Engineer: A tyrosine on one strand of the target, a viral AP2 domain protein, lies against the second helix of a 72-residue minibinder.

The target sequence is MSKLNEEHRNKISQSKMKHNGSNKHPKEYSAWKSMRNRCNNPNYHSYHRYGGRGIKVCDRWNDFNNFIEDIGTAPDKNYQLDRIDNNDDYKPNNCRWVTPKENANNRKKYNSKSGYTGVYFRKSKQKYEVNVAIDRKYKHIGVYKTLKEAVNARKEFIINYNKEYGTSLKYEEFVE

The starting binder is SEEMEKKLYKLAAYILEQQGPDYVSAFMDLVFGTDPDDELDEEDKELVREIRQSGKDHDNQDMLDLLDEVMQ

A model of the two together, with the target as the first chain:
């Protein structure tokens, strides 16, 4: 590193101090602001799913620069701030940047052999088992004679869960 | 049995937490789609090895014990 690079770095550092983090890291700053609103602002539209559930932001992240230091910048605009455990707080060891599809690509997006998420043909019973993964928990919903019944049962469970808890869990429609 | 099903779902929760939804989906397809007396194919054997390694990596002896019981 030359002395010119050191002087340039110092000028960049001072520029960061003079500018709000939103100018240099607009995606990260927006995510940081939204995270704090979800946890700390009772008037925020999704508060009941976060702060209203007791989900907090660690004290260190009251300073945006600490947030960036701990979790880094998003690799590109498609990345979203994600909690590894949705029942735990926003903190360095529980947060990461992910795309909606990044986790799906890890195992080459394994789908159930039935073609429907959470629906499994149980050979011993000749019936379909239905399960739902919610907040790092795995719940058994029921056993159904036909694929259609199983897919619809999973759909209805998720619709009711979303209504009760204000969540937006995805479900699939049965395709004839 | 009801006791074995409880163990299966407890094991599934560990797999979900440690390895994610695609791993638990693959494991449940294996368990529900395989007769007890059938030999696992190489793909299924590799899946079980990956799950066992995850239990070891997380020092989760309960998970390792459950895997052994479920796969008997």

How does the binder sit around that tyrosine?

Analyst: That is target Tyr120, met by binder Ser25, Met28, Asp29 and Phe32, while the binder's first helix covers target Tyr138 and His140. Every structure here is computed, and each outcome comes from a prediction model's score for the interface, with nothing measured in a lab. Each step is compared with the parent, the best design so far.

Engineer: What do p.Asp29Tyr and p.Phe32Trp do together?

Analyst: They are far inferior by the score. In the parent, Asp29 hydrogen-bonds to target Tyr110 and the Lys113 backbone, and Phe32 rests on Tyr120, Arg122 and Glu129. The variant has no reliable placement. Crowding is plausible, but neither substitution is isolated.

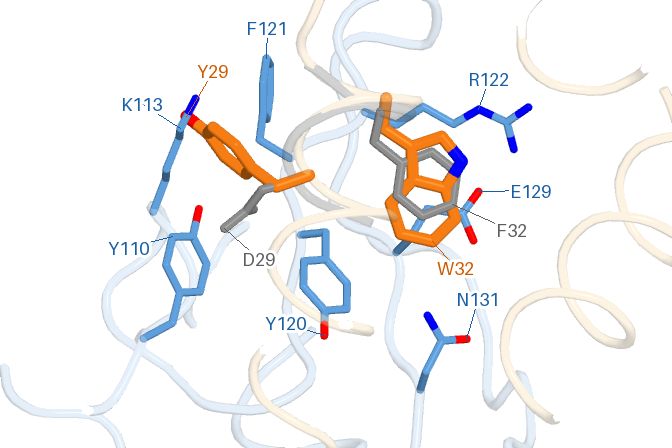
Substitutions p.Asp29Tyr and p.Phe32Trp near target Tyr110, Tyr120 and Arg122, with old side chains gray, new ones orange and target residues blue. Only one of the repeated predictions is pictured each time, with dashes for its possible hydrogen bonds; the description keeps to bonds found in a majority of the models.

Engineer: And p.Ser25Leu, on the same helix?

Analyst: It is predicted to diminish binding sharply. Ser25 touches target Tyr110 and hydrogen-bonds to Tyr120, whereas the leucine variant cannot be placed with confidence. This spot may need a polar side chain.

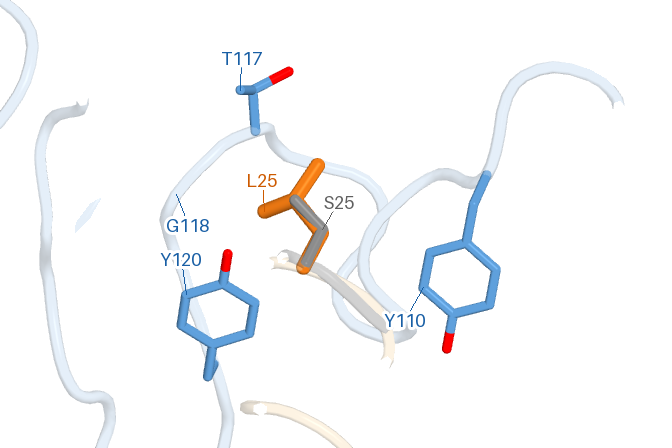
Substitution p.Ser25Leu with target Tyr110 and Tyr120.

Engineer: What about p.Asp29Glu?

Analyst: The score is essentially unchanged, so the parent stays. As the binder shifts, the longer acid trades target Tyr110 for Ser112 but keeps its bond to the Lys113 backbone.

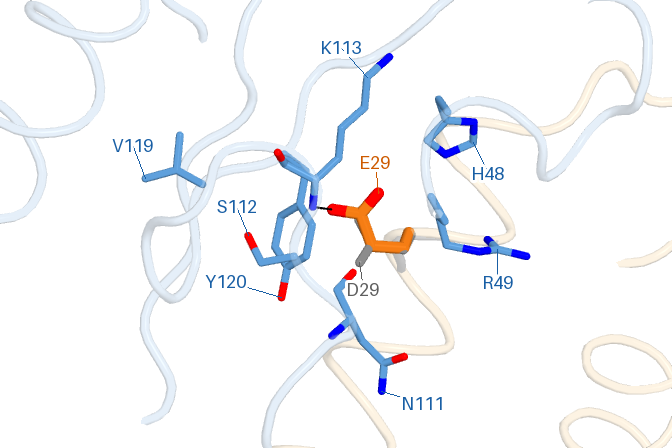
Substitution p.Asp29Glu with target Ser112, Lys113 and Tyr120.

Engineer: How do p.Glu5Arg and p.Tyr9Phe fare in the first helix?

Analyst: Predicted binding is greatly diminished, and no dependable complex emerges. Glu5 pairs with target Arg122 and Lys125, which an arginine could repel. Tyr9 hydrogen-bonds to Glu129 and His140, and phenylalanine lacks its hydroxyl. Either substitution could be responsible.

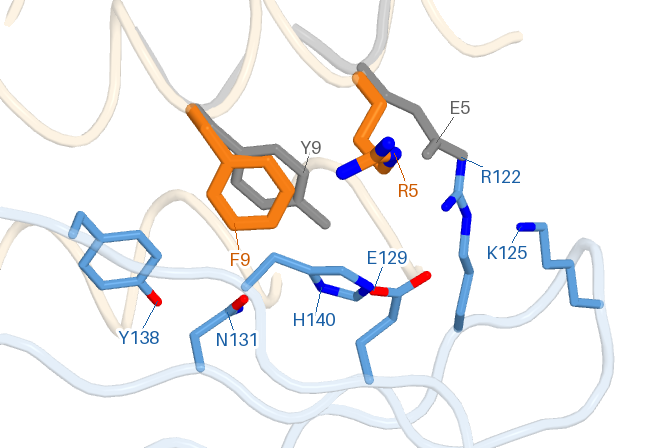
Substitutions p.Glu5Arg and p.Tyr9Phe with target Arg122, Lys125, Glu129 and His140.

Engineer: What happens with p.Ser25Glu?

Analyst: It is far superior by the score and becomes the parent. Glutamate keeps serine's bond to target Tyr120, reaches Ser112 and Thr117, and hydrogen-bonds to the Gly118 backbone. The binder shifts, and its Tyr9 gains a bond to target Asn131. Reach combined with a polar tip probably explains the gain.

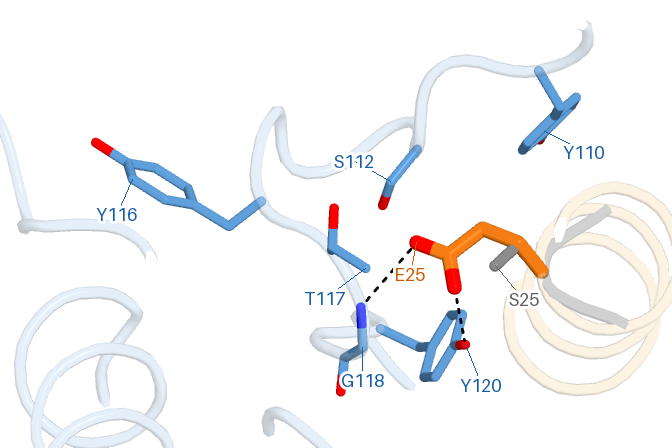
Substitution p.Ser25Glu with target Ser112, Thr117, Gly118 and Tyr120.

Engineer: Then p.Asp22Ser with p.Glu25Asp?

Analyst: This pair is predicted to diminish binding heavily. Asp25 keeps both hydrogen bonds but leaves target Tyr110, and Ser22 loses Asp22's contact with Lys109. Binder Tyr9 also loses its bond to Asn131. The shorter acid may fit less well, though its effect cannot be separated from the serine's.

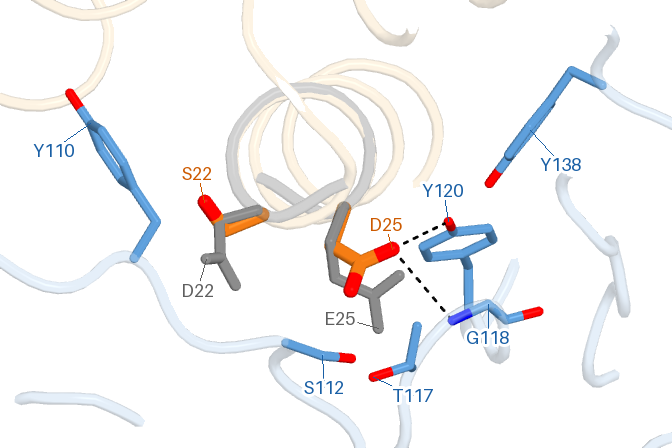
Substitutions p.Asp22Ser and p.Glu25Asp with target Tyr110, Gly118 and Tyr120.

Engineer: And p.Tyr9Gln with p.Gly33Asp?

Analyst: By the score, they are much inferior. Tyr9 bonds to target Asn131 and His140 and leans on Tyr138, while Gln9 only touches His140. Asp33 adds a salt bridge to Lys113, but binder Leu16 loses contact with Arg136, Lys137 and Tyr138. Losing the ring is my suspected cause.

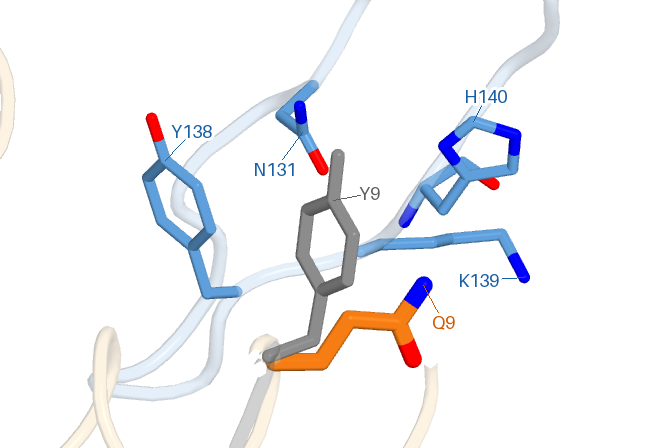
Substitution p.Tyr9Gln with target Asn131, Tyr138 and His140.

Engineer: What of p.Gly33Gln and p.Asp35Tyr, where the second helix ends?

Analyst: They make no real difference, and neither is kept. Both new side chains lie against target Lys123, which the old residues only graze, and Gln33 also meets Lys113. Extra contact here seems to add little.

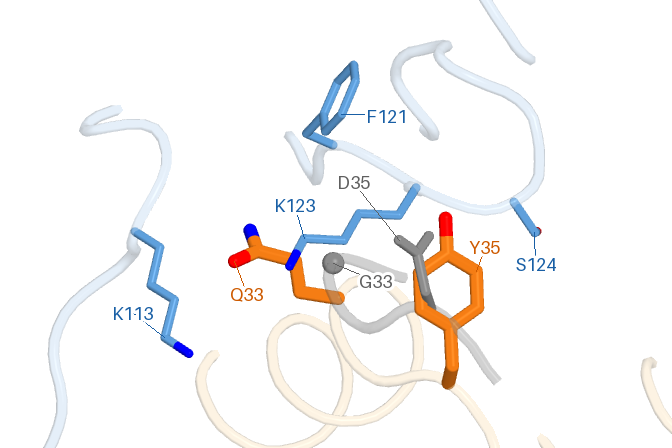
Substitutions p.Gly33Gln and p.Asp35Tyr with target Lys113 and Lys123.

Engineer: How about p.Ala13Asp with p.Pro21Leu?

Analyst: They are predicted to boost binding, and both carry forward. Where Ala13 only brushes target Tyr138, Asp13 bonds to its backbone and touches Lys137. Pro21 has no lasting contact, but Leu21 meets Asp85 and Tyr138 and forms a backbone hydrogen bond with Ile84, perhaps using the amide hydrogen that proline lacks. Either may drive the gain, which comes despite binder Glu25 losing its Gly118 bond.

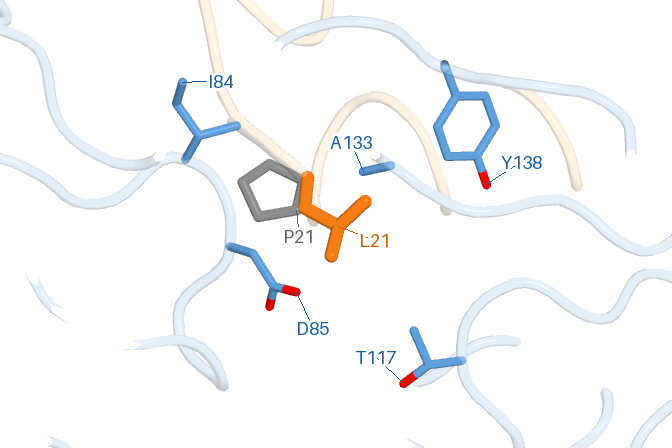
Substitution p.Pro21Leu with target Ile84, Asp85 and Tyr138.

Engineer: What does p.Phe32Leu do?

Analyst: It leaves the design far inferior by the score. Leucine keeps the same target neighbours, Tyr120, Arg122 and Glu129, so the contacts explain little. The binder shifts, bringing its Glu5 near the like-charged Glu129. A flat ring may fill this surface better.

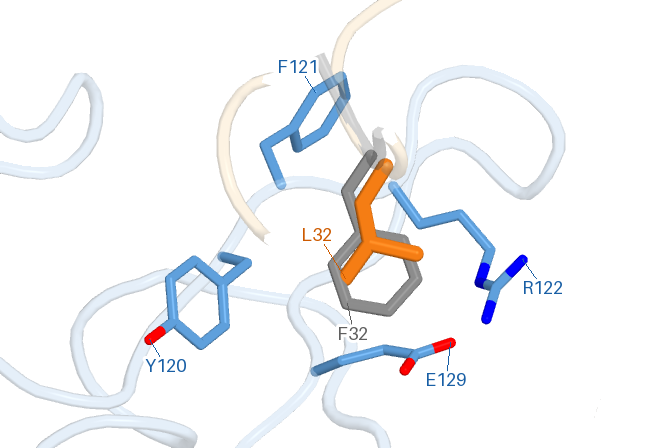
Substitution p.Phe32Leu with target Tyr120, Arg122 and Glu129.

Engineer: And p.Val24Phe with p.Leu47Ser?

Analyst: Expected binding is strongly diminished. Phe24 keeps valine's contact with target Tyr138 and reaches Asn131, which binder Tyr9 loses, suggesting competition for space. Position 47 makes no stable target contact either way, but serine there could weaken the binder's own fold.

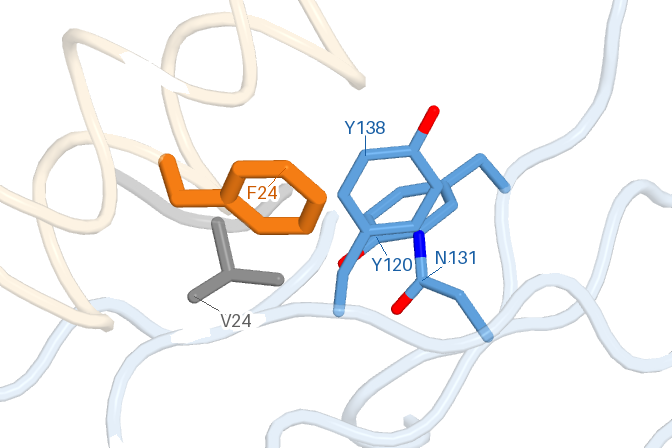
Substitution p.Val24Phe with target Tyr120, Asn131 and Tyr138.

Engineer: What about p.Asp35Glu in the loop?

Analyst: The score stays about level, and the parent stands. Glutamate rests on target Lys123 where aspartate hardly reaches it, again with no apparent benefit.

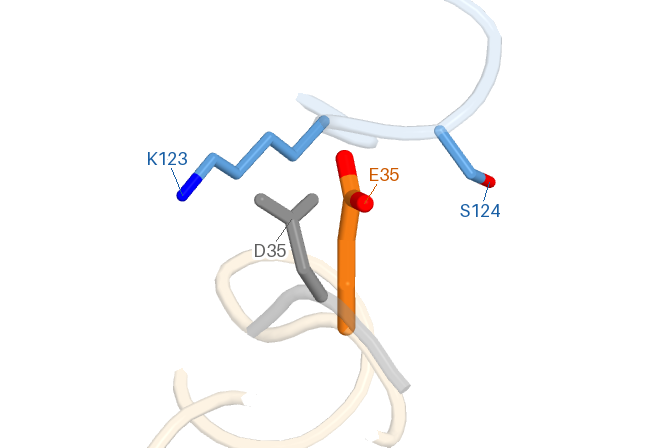
Substitution p.Asp35Glu with target Lys123 and Ser124.

Engineer: How do p.Glu5Asp and p.Glu17Gln compare?

Analyst: They are superior by the score, giving a new parent. Asp5 preserves the salt bridge to target Arg122. Glu17's salt bridge to Arg136 and backbone bond to Arg96 give way to Gln17 lying along Arg136 and bonding to its backbone. That fit may matter more than charge, but neither substitution is seen alone.

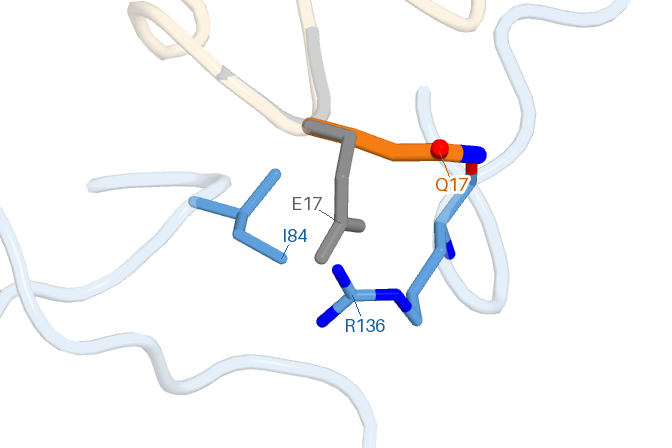
Substitution p.Glu17Gln with target Ile84 and Arg136.

Engineer: And p.Asp29Phe?

Analyst: It is predicted to diminish binding, so Asp29 stays. The ring gains target Lys109 and Tyr110 but cannot make aspartate's hydrogen bond to the Lys113 backbone. The binder shifts, and its Gln18 and Gln19 lose backbone bonds to target Arg96. New salt bridges elsewhere apparently do not compensate.

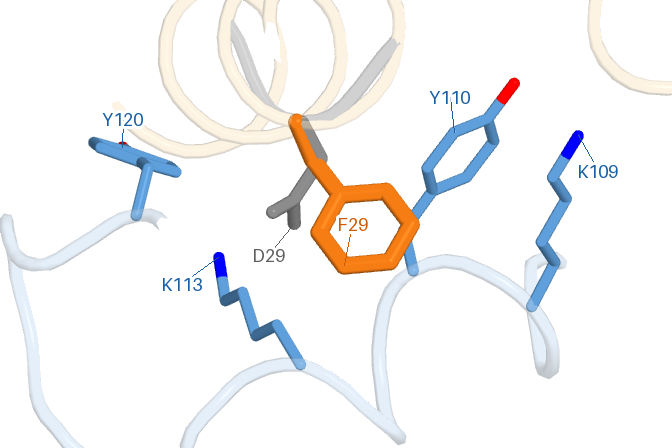
Substitution p.Asp29Phe with target Lys109, Tyr110, Lys113 and Tyr120.

Engineer: What about p.Asp22Leu with p.Asp29Met?

Analyst: They are inferior by a wide margin in the score. Position 22 makes only glancing contact before and after. Met29 touches just target Tyr110, giving up Ser112, Lys113 and Tyr120. This fits a preference for an acid at 29, though Leu22 may contribute.

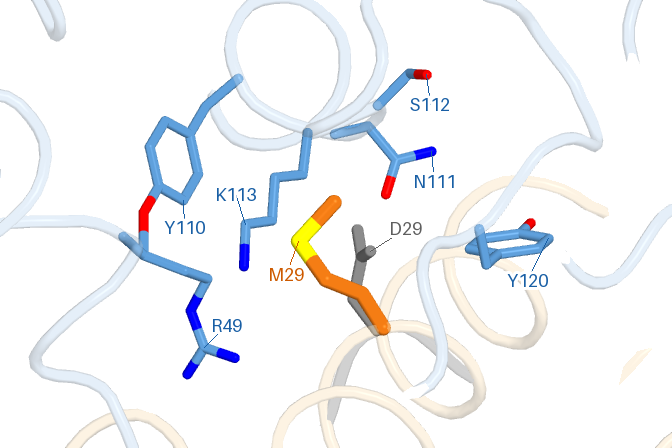
Substitution p.Asp29Met with target Tyr110, Ser112, Lys113 and Tyr120.

Engineer: And p.Leu21Tyr with p.Phe32Glu?

Analyst: The prediction is that they diminish binding severely. Tyr21 moves to target Thr117 and Ala133, losing the Ile84 backbone bond. Glu32 forms a salt bridge with Arg122 but leaves Tyr120 and sits near the like-charged Glu129. Both changes plausibly hurt.

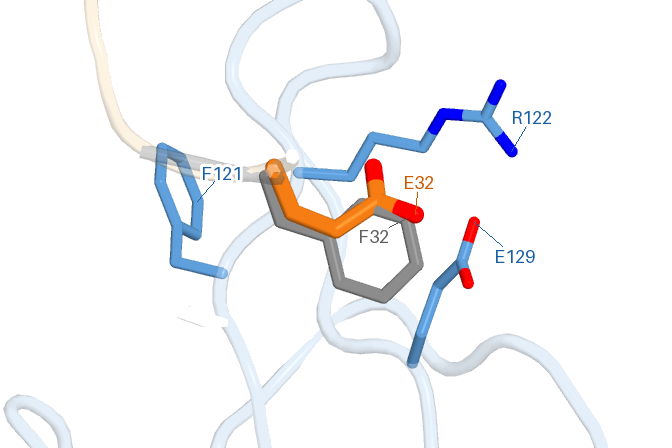
Substitution p.Phe32Glu with target Phe121, Arg122 and Glu129.

Engineer: Which design is best overall, and what does this target want?

Analyst: The best carries p.Glu5Asp, p.Ala13Asp, p.Glu17Gln, p.Pro21Leu and p.Ser25Glu. It is far superior to the start by the score, with a confidently predicted interface.

Its sequence is SEEMDKKLYKLADYILQQQGLDYVEAFMDLVFGTDPDDELDEEDKELVREIRQSGKDHDNQDMLDLLDEVMQ

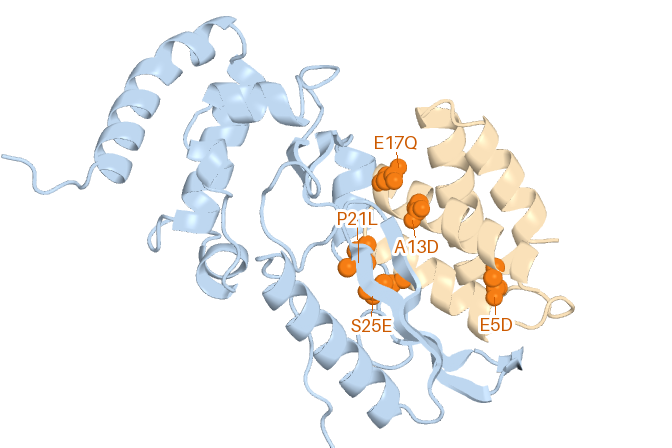
The whole final complex, with the target pale blue, the binder pale orange and side chains that differ from the start as orange spheres.

Analyst: Around target Tyr120, the predictions favor glutamate at binder position 25, an acid at 29 bonding to the Lys113 backbone, and phenylalanine at 32. Around target Tyr138, binder Ala12, Leu16, Val24 and Met28 provide nonpolar cover. Paired substitutions suggest, less firmly, keeping Tyr9 against target Asn131 and His140 and an acid at 5 facing Arg122, with Asp13, Gln17 and Leu21 bonding to the target's backbone.

The predictions disfavor hydrophobic side chains at 25 and 29, replacing Phe32, and possibly bulky rings at 21 and 24. Added contact with target Lys123 from positions 33 and 35 brings no predicted gain.